Client: My target is a DUF4398 domain-containing protein from Verrucomicrobiota: MKRAETLRAINFYILTGVCVLWMGCGMGDKDEGWRTSDSVDGAADHLSDAFNESSNNLKKHAKEASNAMHKKKYRTALISLQEIKLSGEVGSAKEGMAVRDSLVNLEEELIYAIENGDKNAQKTYDLLKRVNRN

My starting design is a 94-residue minibinder: SAEELIEFLERRIREVAGPEMADVPIDSPEFLEHLGVKMDLKEFDKIANEGFERFVELAERSPEEALRFLREASESKALIHLAKDFAVRLRGLQ

Folding the sequences together gives this model.
């Protein structure tokens, strides 16, 4: 089987399994900072909550990213998330997990948009890959 | 195998956490808080990239093992963000 055909078959199986896995996952009230979100809007709320007591600079960028995510301005959100990552000021697991939660949900949303033919989503997705790998 | 990938990721995480945490369970609040101090986003990205390469190889050999990895890693607070990251990234390779 060609690699591309193999990956498509694997993605089909994993999509089904992921839906079952994460329907009941990440909803522990005890450790909310360690949860995974199931949407970009949920990740935006997670991000805002996690940085609520951070430095003014981090709080500002987290609020900007969260607001942009709610407004579906994904390029703007990624720029703000990159500012958080490059600052080197993230000093807690809670903050770091919120950034990762946001990036994973943004990536998933952009992949859906690309699959539905949104060519502008491809450029934003390429930006996200740079943010994830920097 | 799924077990080997989990062991690889836990080893990499323990290397970041350091030897002072060798006797602390990886999913305990004590370990996770210590890990949050030691592991910046850049180090996490490095582990994620290394782990994703291995995850793709596992998935190509056995989709069942890849799903077993995702299920088992999702039960671990230390690993769940990596598990979701790998699943989403794999979709992006299409």

Where does it sit?

Consultant: It spans a largely hydrophobic target helix bearing Ile10, Tyr13, Ile14, Val18 and Trp22, a loop around Trp34, and a more charged helix bearing Arg100, Val104, Glu107, Glu108 and Glu115. The binder's fourth and fifth helices supply much of the contact. All structures and binding effects here are computed from modelled interfaces, not measured. Each step makes replacements in the parent, the best binder so far.

Client: Is it a worse binder after F44Q+H81G+V88R than the parent is?

Consultant: Yes, it is predicted to bind far worse. In the parent, Phe44 lies against target Arg100, His81 against target Trp34, Thr36 and Met97, and Val88 against target Val104, Glu107 and Glu108. The variant cannot be placed reliably. Lost packing is a plausible cause, but no single replacement can be blamed.

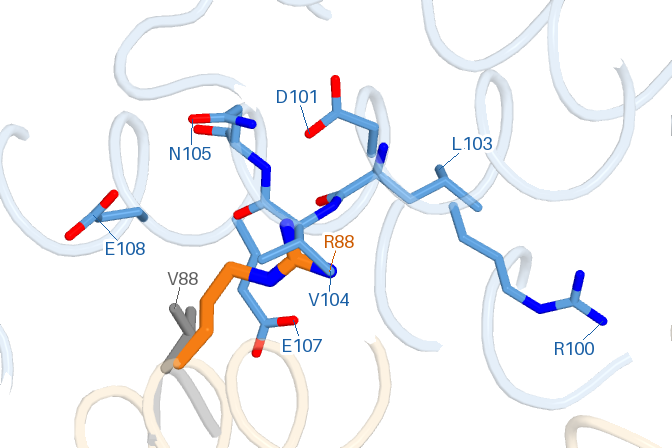
V88R overlaid on the earlier pose near target Val104, Glu107 and Glu108, with the old side chain gray, the new one orange and target residues blue. Throughout, dashed lines are the polar contacts of just the one model drawn; a bond that most other predictions lack is treated as absent in the text.

Client: Does R71L render the binder less effective at binding the target?

Consultant: Yes, less effective in the prediction. Binder Arg71 rests on target Leu21, and with leucine no dependable pose emerges. Although leucine seems a natural partner, arginine's reach or polar tip may matter here.

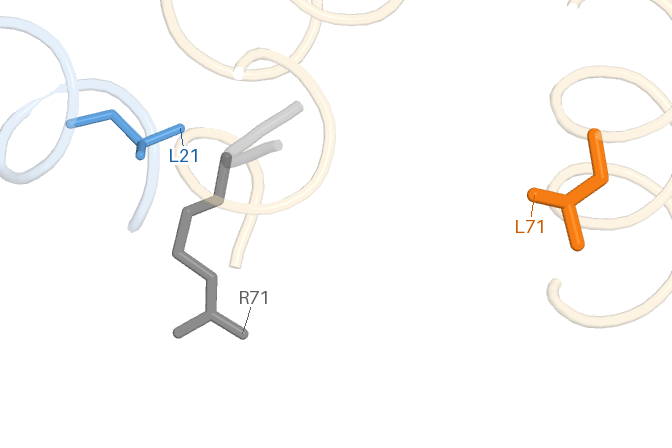
R71L overlaid on the earlier pose beside target Leu21.

Client: Does R91N weaken or strengthen the association?

Consultant: It weakens the predicted association. Binder Arg91 forms salt bridges with target Glu108 and Glu115, packs against and hydrogen-bonds to target Tyr112, and bonds through its backbone to target Asn11. The variant's placement is uncertain, but a short, neutral asparagine cannot supply those salt bridges.

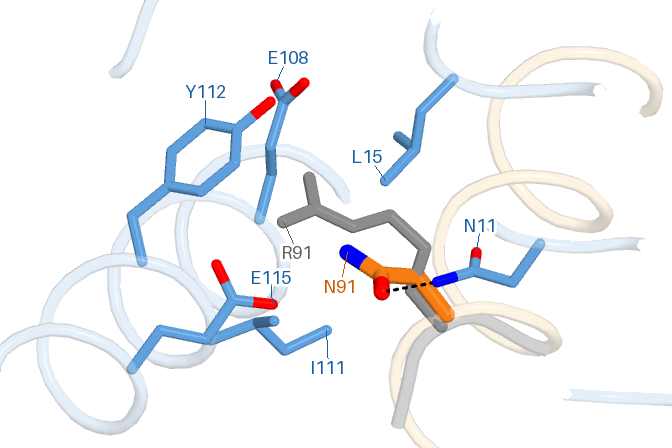
R91N with target Asn11, Glu108, Tyr112 and Glu115.

Client: Is the binder worse than the parent after R91S?

Consultant: Yes, its computed binding is far worse, with no trustworthy pose. Serine is shorter still and also uncharged. Both results suggest that binder position 91 needs length and positive charge to engage the target's glutamates.

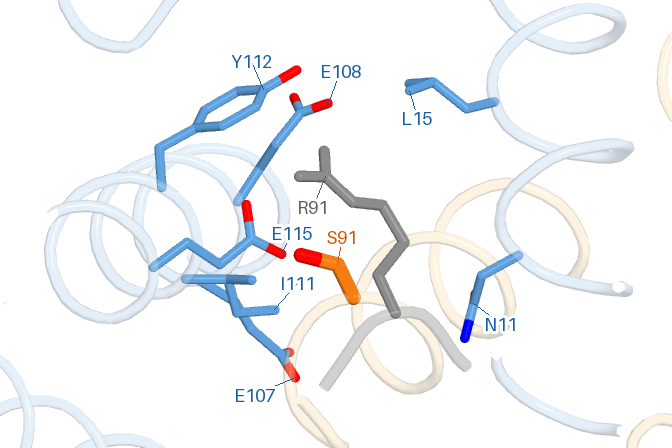
R91S overlaid on the earlier pose near target Glu108, Tyr112 and Glu115.

Client: Does D45Y+V88A+L93E make the binder less effective?

Consultant: Yes, far less effective, as modelled. The parent's Asp45 pairs with target Lys85, its Val88 fits against target Val104, and its Leu93 touches target Leu7. The variant has no reliable placement. Removing a charge pair, shrinking a packing residue and charging a hydrophobic contact could each contribute.

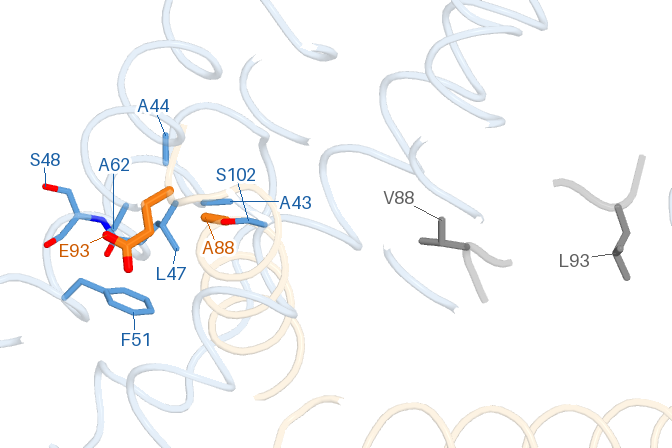
V88A and L93E overlaid on the earlier pose, with target Ala44, Leu47 and Phe51.

Client: Does G36Y+A83F+R89H weaken or strengthen binding?

Consultant: It greatly weakens predicted binding. Binder Gly36 only grazes target Gly91 to Ala93, as binder Ala83 does target Trp22 and binder Arg89 does target Glu107. No convincing complex results. Aromatic rings in place of tiny residues may crowd the interface or the binder's own fold.

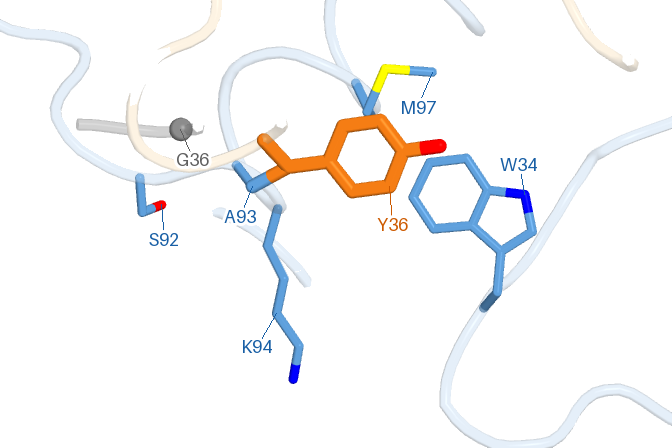
G36Y with target Trp34, Ser92, Ala93 and Met97.

Client: Is the binder worse after A87R than the parent is?

Consultant: No, it is predicted to bind far better, and this becomes the parent. Binder Ala87, in the fifth helix, touches target Trp22. Arginine instead lies along target Ile14 and Val18 and forms a salt bridge with target Glu108. It probably suits this boundary because its hydrocarbon stem meets the hydrophobic helix while its charged tip reaches the acidic patch. Other contacts shift too: binder Gln94 gains a hydrogen bond to target Asn11, while binder Ser74 loses its bond to target Trp22.

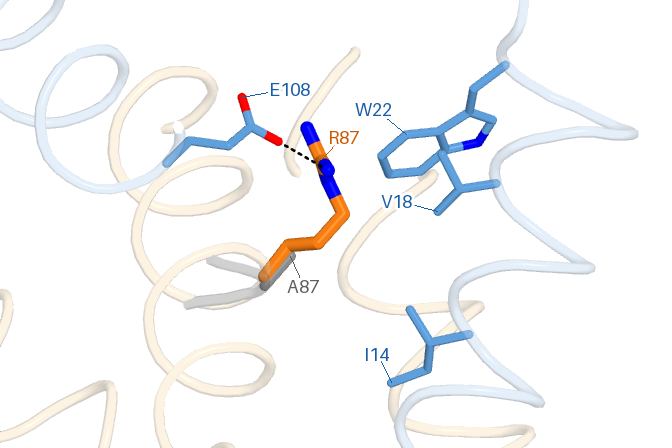
A87R with target Ile14, Val18, Trp22 and Glu108.

Client: Does E64I+R71F+D85V render this parent less effective?

Consultant: Yes, far less effective by prediction. Binder Glu64 and Arg71 only brush target Tyr13 and Trp22 respectively, and binder Asp85 sits on target Val104 near Glu107. The variant's pose is unresolved. Trading charged residues for hydrophobic ones may disturb the binder's surface, but their effects cannot be separated.

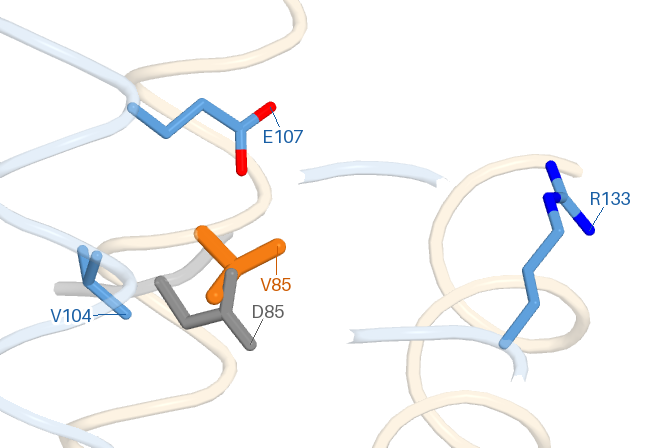
D85V with target Val104, Glu107 and Arg133.

Client: Does D85E weaken or strengthen the association?

Consultant: It weakens the modelled association. Binder Glu85 keeps the packing on target Val104, no longer sits close to the like charge of target Glu107, and gains a salt bridge with target Arg100. That looks favorable, so the contacts do not explain the result.

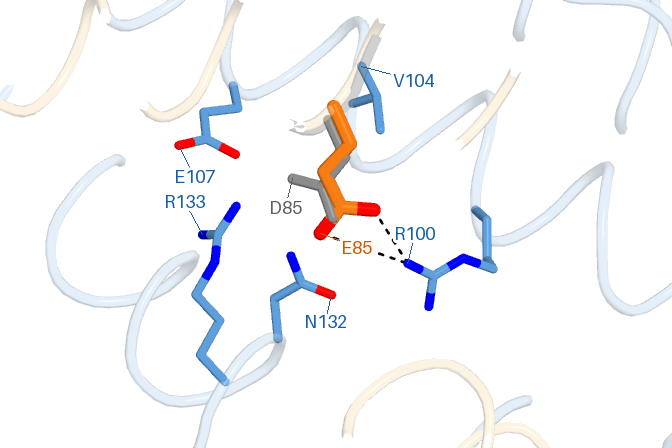
D85E with target Arg100, Val104 and Glu107.

Client: Is the binder worse than the parent after L32I+D40N+D85E?

Consultant: No, it is expected to bind better, and all three replacements carry forward. Binder Asp40, in a loop, has no lasting contact, whereas Asn40 packs against target Lys85 and Val99 and hydrogen-bonds to the backbone of target Gly96, taking over partners from binder Leu41. Binder position 32 leaves target Trp34 and only skims Ala93 and Met97, while binder Glu85 again pairs with target Arg100. Binder Glu33 and Val37 also gain contacts with target Ala93 and Ser92 respectively. Since D85E alone hurts, the gain probably depends on one or both companions, though neither is isolated.

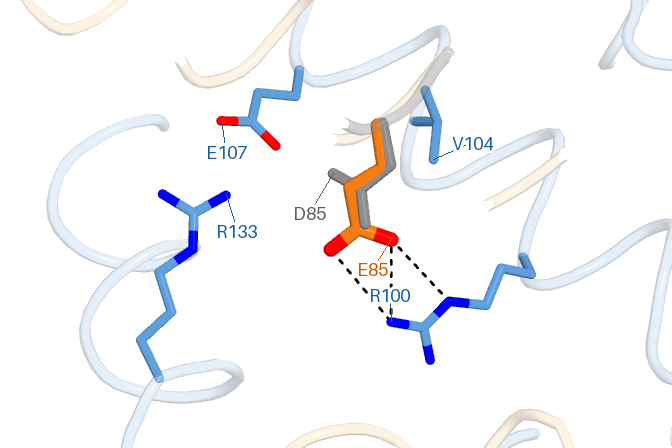
D85E with target Arg100, Val104, Glu107 and Arg133.

Client: Does L35I make the binder less effective?

Consultant: No, it is predicted to be about equally effective, and the parent stays. Neither side chain at this second-helix position holds a target contact. Binder Arg71 shifts from target Trp22 to Leu21 without evident cost.

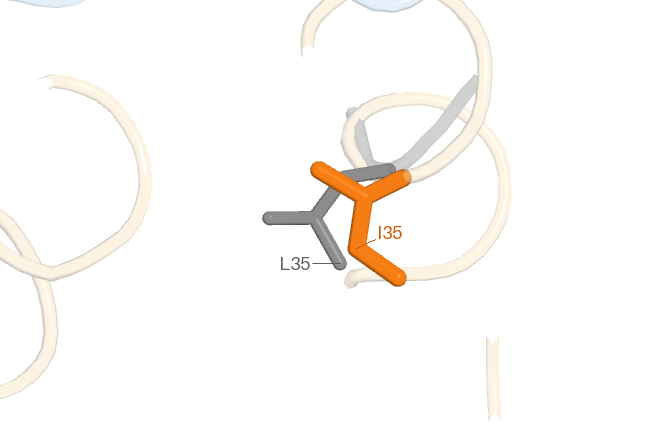
L35I, with no target residue near enough to draw.

Client: Does L35I+K38S+L67E weaken or strengthen binding?

Consultant: It weakens computed binding. Binder positions 35 and 38 have no steady target partner before or after. Binder Leu67 covers target Tyr13, Gly17 and Leu21, while Glu67 keeps only Tyr13. Binder Arg71 also leaves target Trp22, and binder Gln94 loses its hydrogen bond to target Asn11. These losses may add up, but the step isolates no cause.

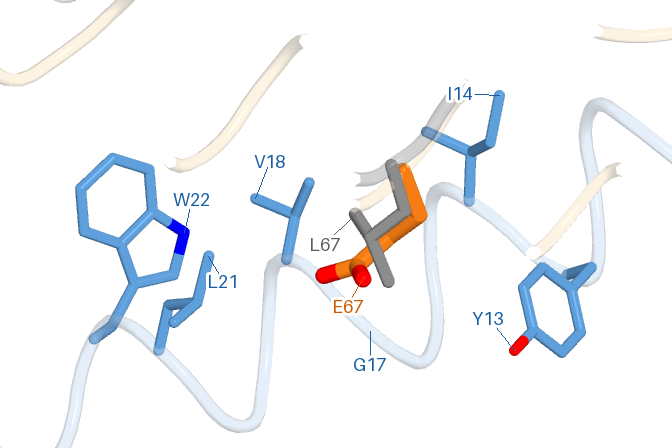
L67E with target Tyr13, Gly17 and Leu21.

Client: Is the binder worse after R61E?

Consultant: Yes, predicted binding is far worse. Binder Arg61, in the third helix, has no persistent target contact, yet the variant cannot be positioned with confidence. The contacts offer no explanation, though reversing a charge might unsettle the binder itself.

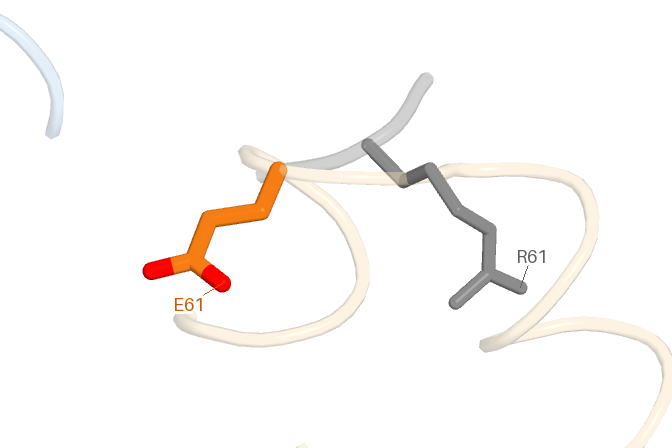
R61E overlaid on the earlier pose, with no target residue near enough to draw.

Client: Does L67A+K77Q+R89M render the binder less effective?

Consultant: Yes, far less effective in the model. Binder Ala67 keeps target Tyr13 but loses Gly17 and Leu21. Binder Gln77 touches target Trp34 as lysine does, and binder Met89 gives up the contact with target Arg133, just grazing Glu107. The backbone bond from binder Arg91 to target Asn11 also goes. Thinner packing at several places may be responsible.

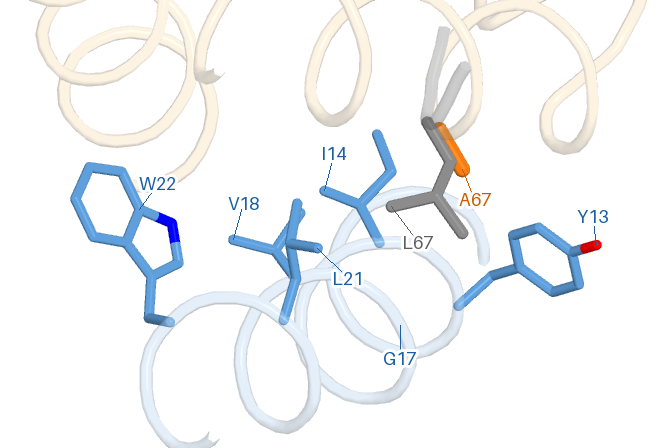
L67A with target Tyr13, Gly17 and Leu21.

Client: Does L67E alone weaken or strengthen the association?

Consultant: It does neither appreciably in the prediction, so the parent stays. Binder Glu67 holds none of leucine's target contacts, and binder Arg71 and His81 let go of target Trp22 and Trp34 respectively. The contacts do not explain this tolerance, which cautions against blaming position 67 alone for the earlier combined losses.

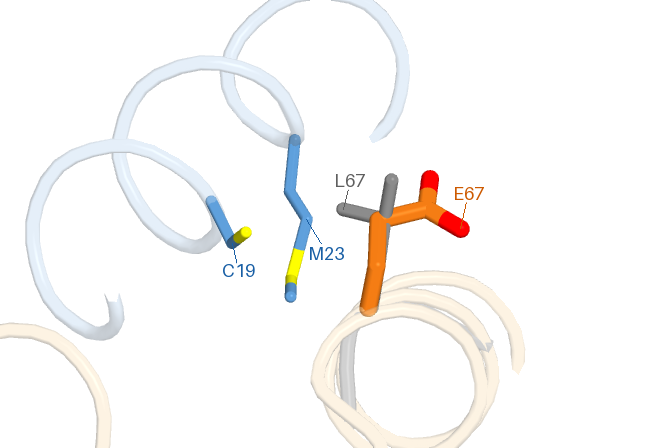
L67E, with the old binder overlaid on the new pose near target Cys19 and Met23.

Client: Is the binder worse than the parent after V88K+L93V+Q94E?

Consultant: Yes, it is expected to bind far worse. The parent's Val88 nestles against target Val104, Glu107 and Glu108, its Leu93 skims target Leu7, and its Gln94 contacts target Arg8 and hydrogen-bonds to Asn11. The variant lacks a credible pose. Every step replacing binder Val88 fares badly, suggesting a snug fit, but other replacements always accompany it.

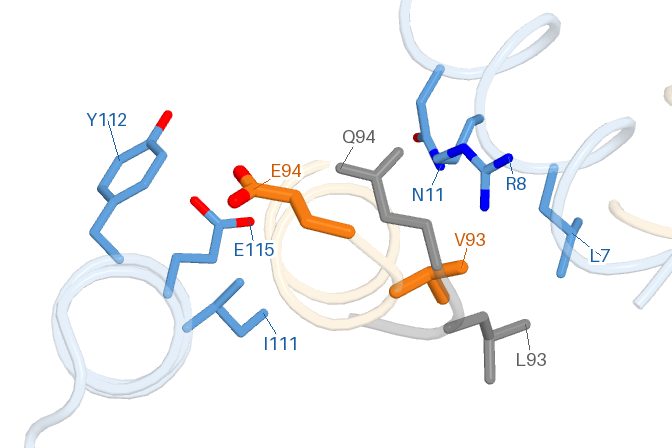
Q94E and L93V overlaid on the earlier pose near target Leu7, Arg8 and Asn11.

Client: Does I80Q make the binder less effective?

Consultant: Yes, far less effective, as computed. Binder Ile80 packs against target Trp34, whereas glutamine hydrogen-bonds to that residue's backbone. Binder Leu35 and Leu41 pick up contacts, but binder Glu33 and Val37 lose target Ala93 and Ser92. The new hydrogen bond apparently cannot repay the lost hydrophobic packing and the rearrangement.

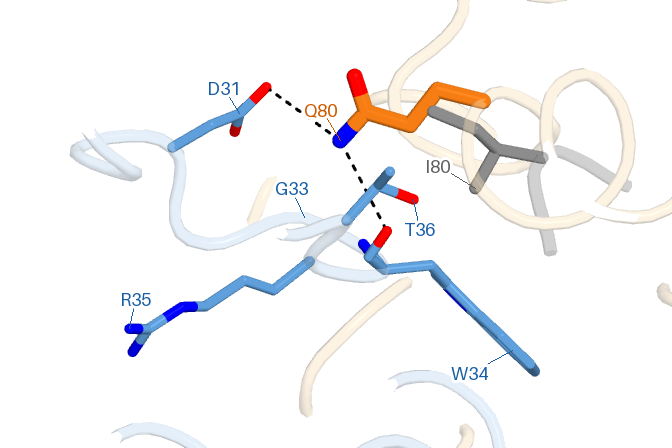
I80Q with target Gly33, Trp34, Arg35 and Thr36.

Client: Does M39V+A66K+R89E weaken or strengthen binding?

Consultant: It sharply weakens predicted binding. Binder Met39 lies against target Met97 and Arg100, bonding to the latter through its own backbone. Binder Ala66 brushes target Ile14, and binder Arg89 touches the like-charged target Arg133. No firm pose remains. Any benefit from reversing that charge may be outweighed by shortening residue 39 or putting lysine beside a hydrophobic surface.

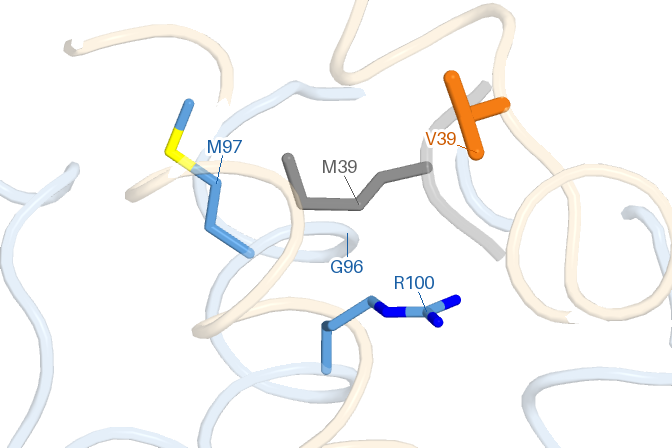
M39V overlaid on the earlier pose near target Gly96, Met97 and Arg100.

Client: Which design is best overall?

Consultant: The one carrying L32I+D40N+D85E+A87R, predicted to bind far better than the start, with a confidently modelled interface: SAEELIEFLERRIREVAGPEMADVPIDSPEFIEHLGVKMNLKEFDKIANEGFERFVELAERSPEEALRFLREASESKALIHLAKEFRVRLRGLQ

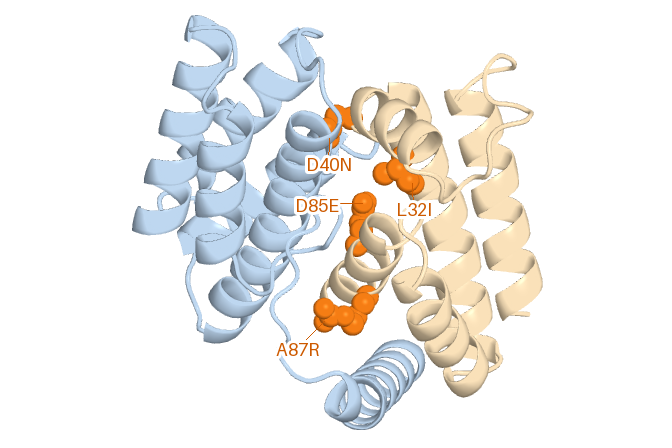
The whole final complex, with the target pale blue, the binder pale orange and side chains that differ from the start as orange spheres.

Client: So what does this target want from a binder?

Consultant: The predictions favor long, positive side chains on the binder's fifth helix that combine packing with charge pairing: Arg87 between target Ile14 and Glu108, and Arg91 along target Ile111 and Tyr112 to Glu115. They also favor hydrophobic Ile80 on the binder against target Trp34, and arginine over leucine at binder position 71. Single replacements support each of these.

With less certainty, they favor a compact Val88 on the binder against target Val104, binder His81 at the target's Trp34 loop, and binder Met39 and Asn40 beside target Gly96 to Arg100. Binder Glu85 is favored only in company with Ile32 and Asn40.

They argue against short, neutral residues at binder position 91, glutamine at 80, charge reversal at 61 and, tentatively, aromatic bulk at 36 and 83. L35I and L67E are each tolerated alone, but not together with K38S. A new salt bridge or hydrogen bond does not by itself ensure better predicted binding, so weigh it against what the rest of the interface gives up.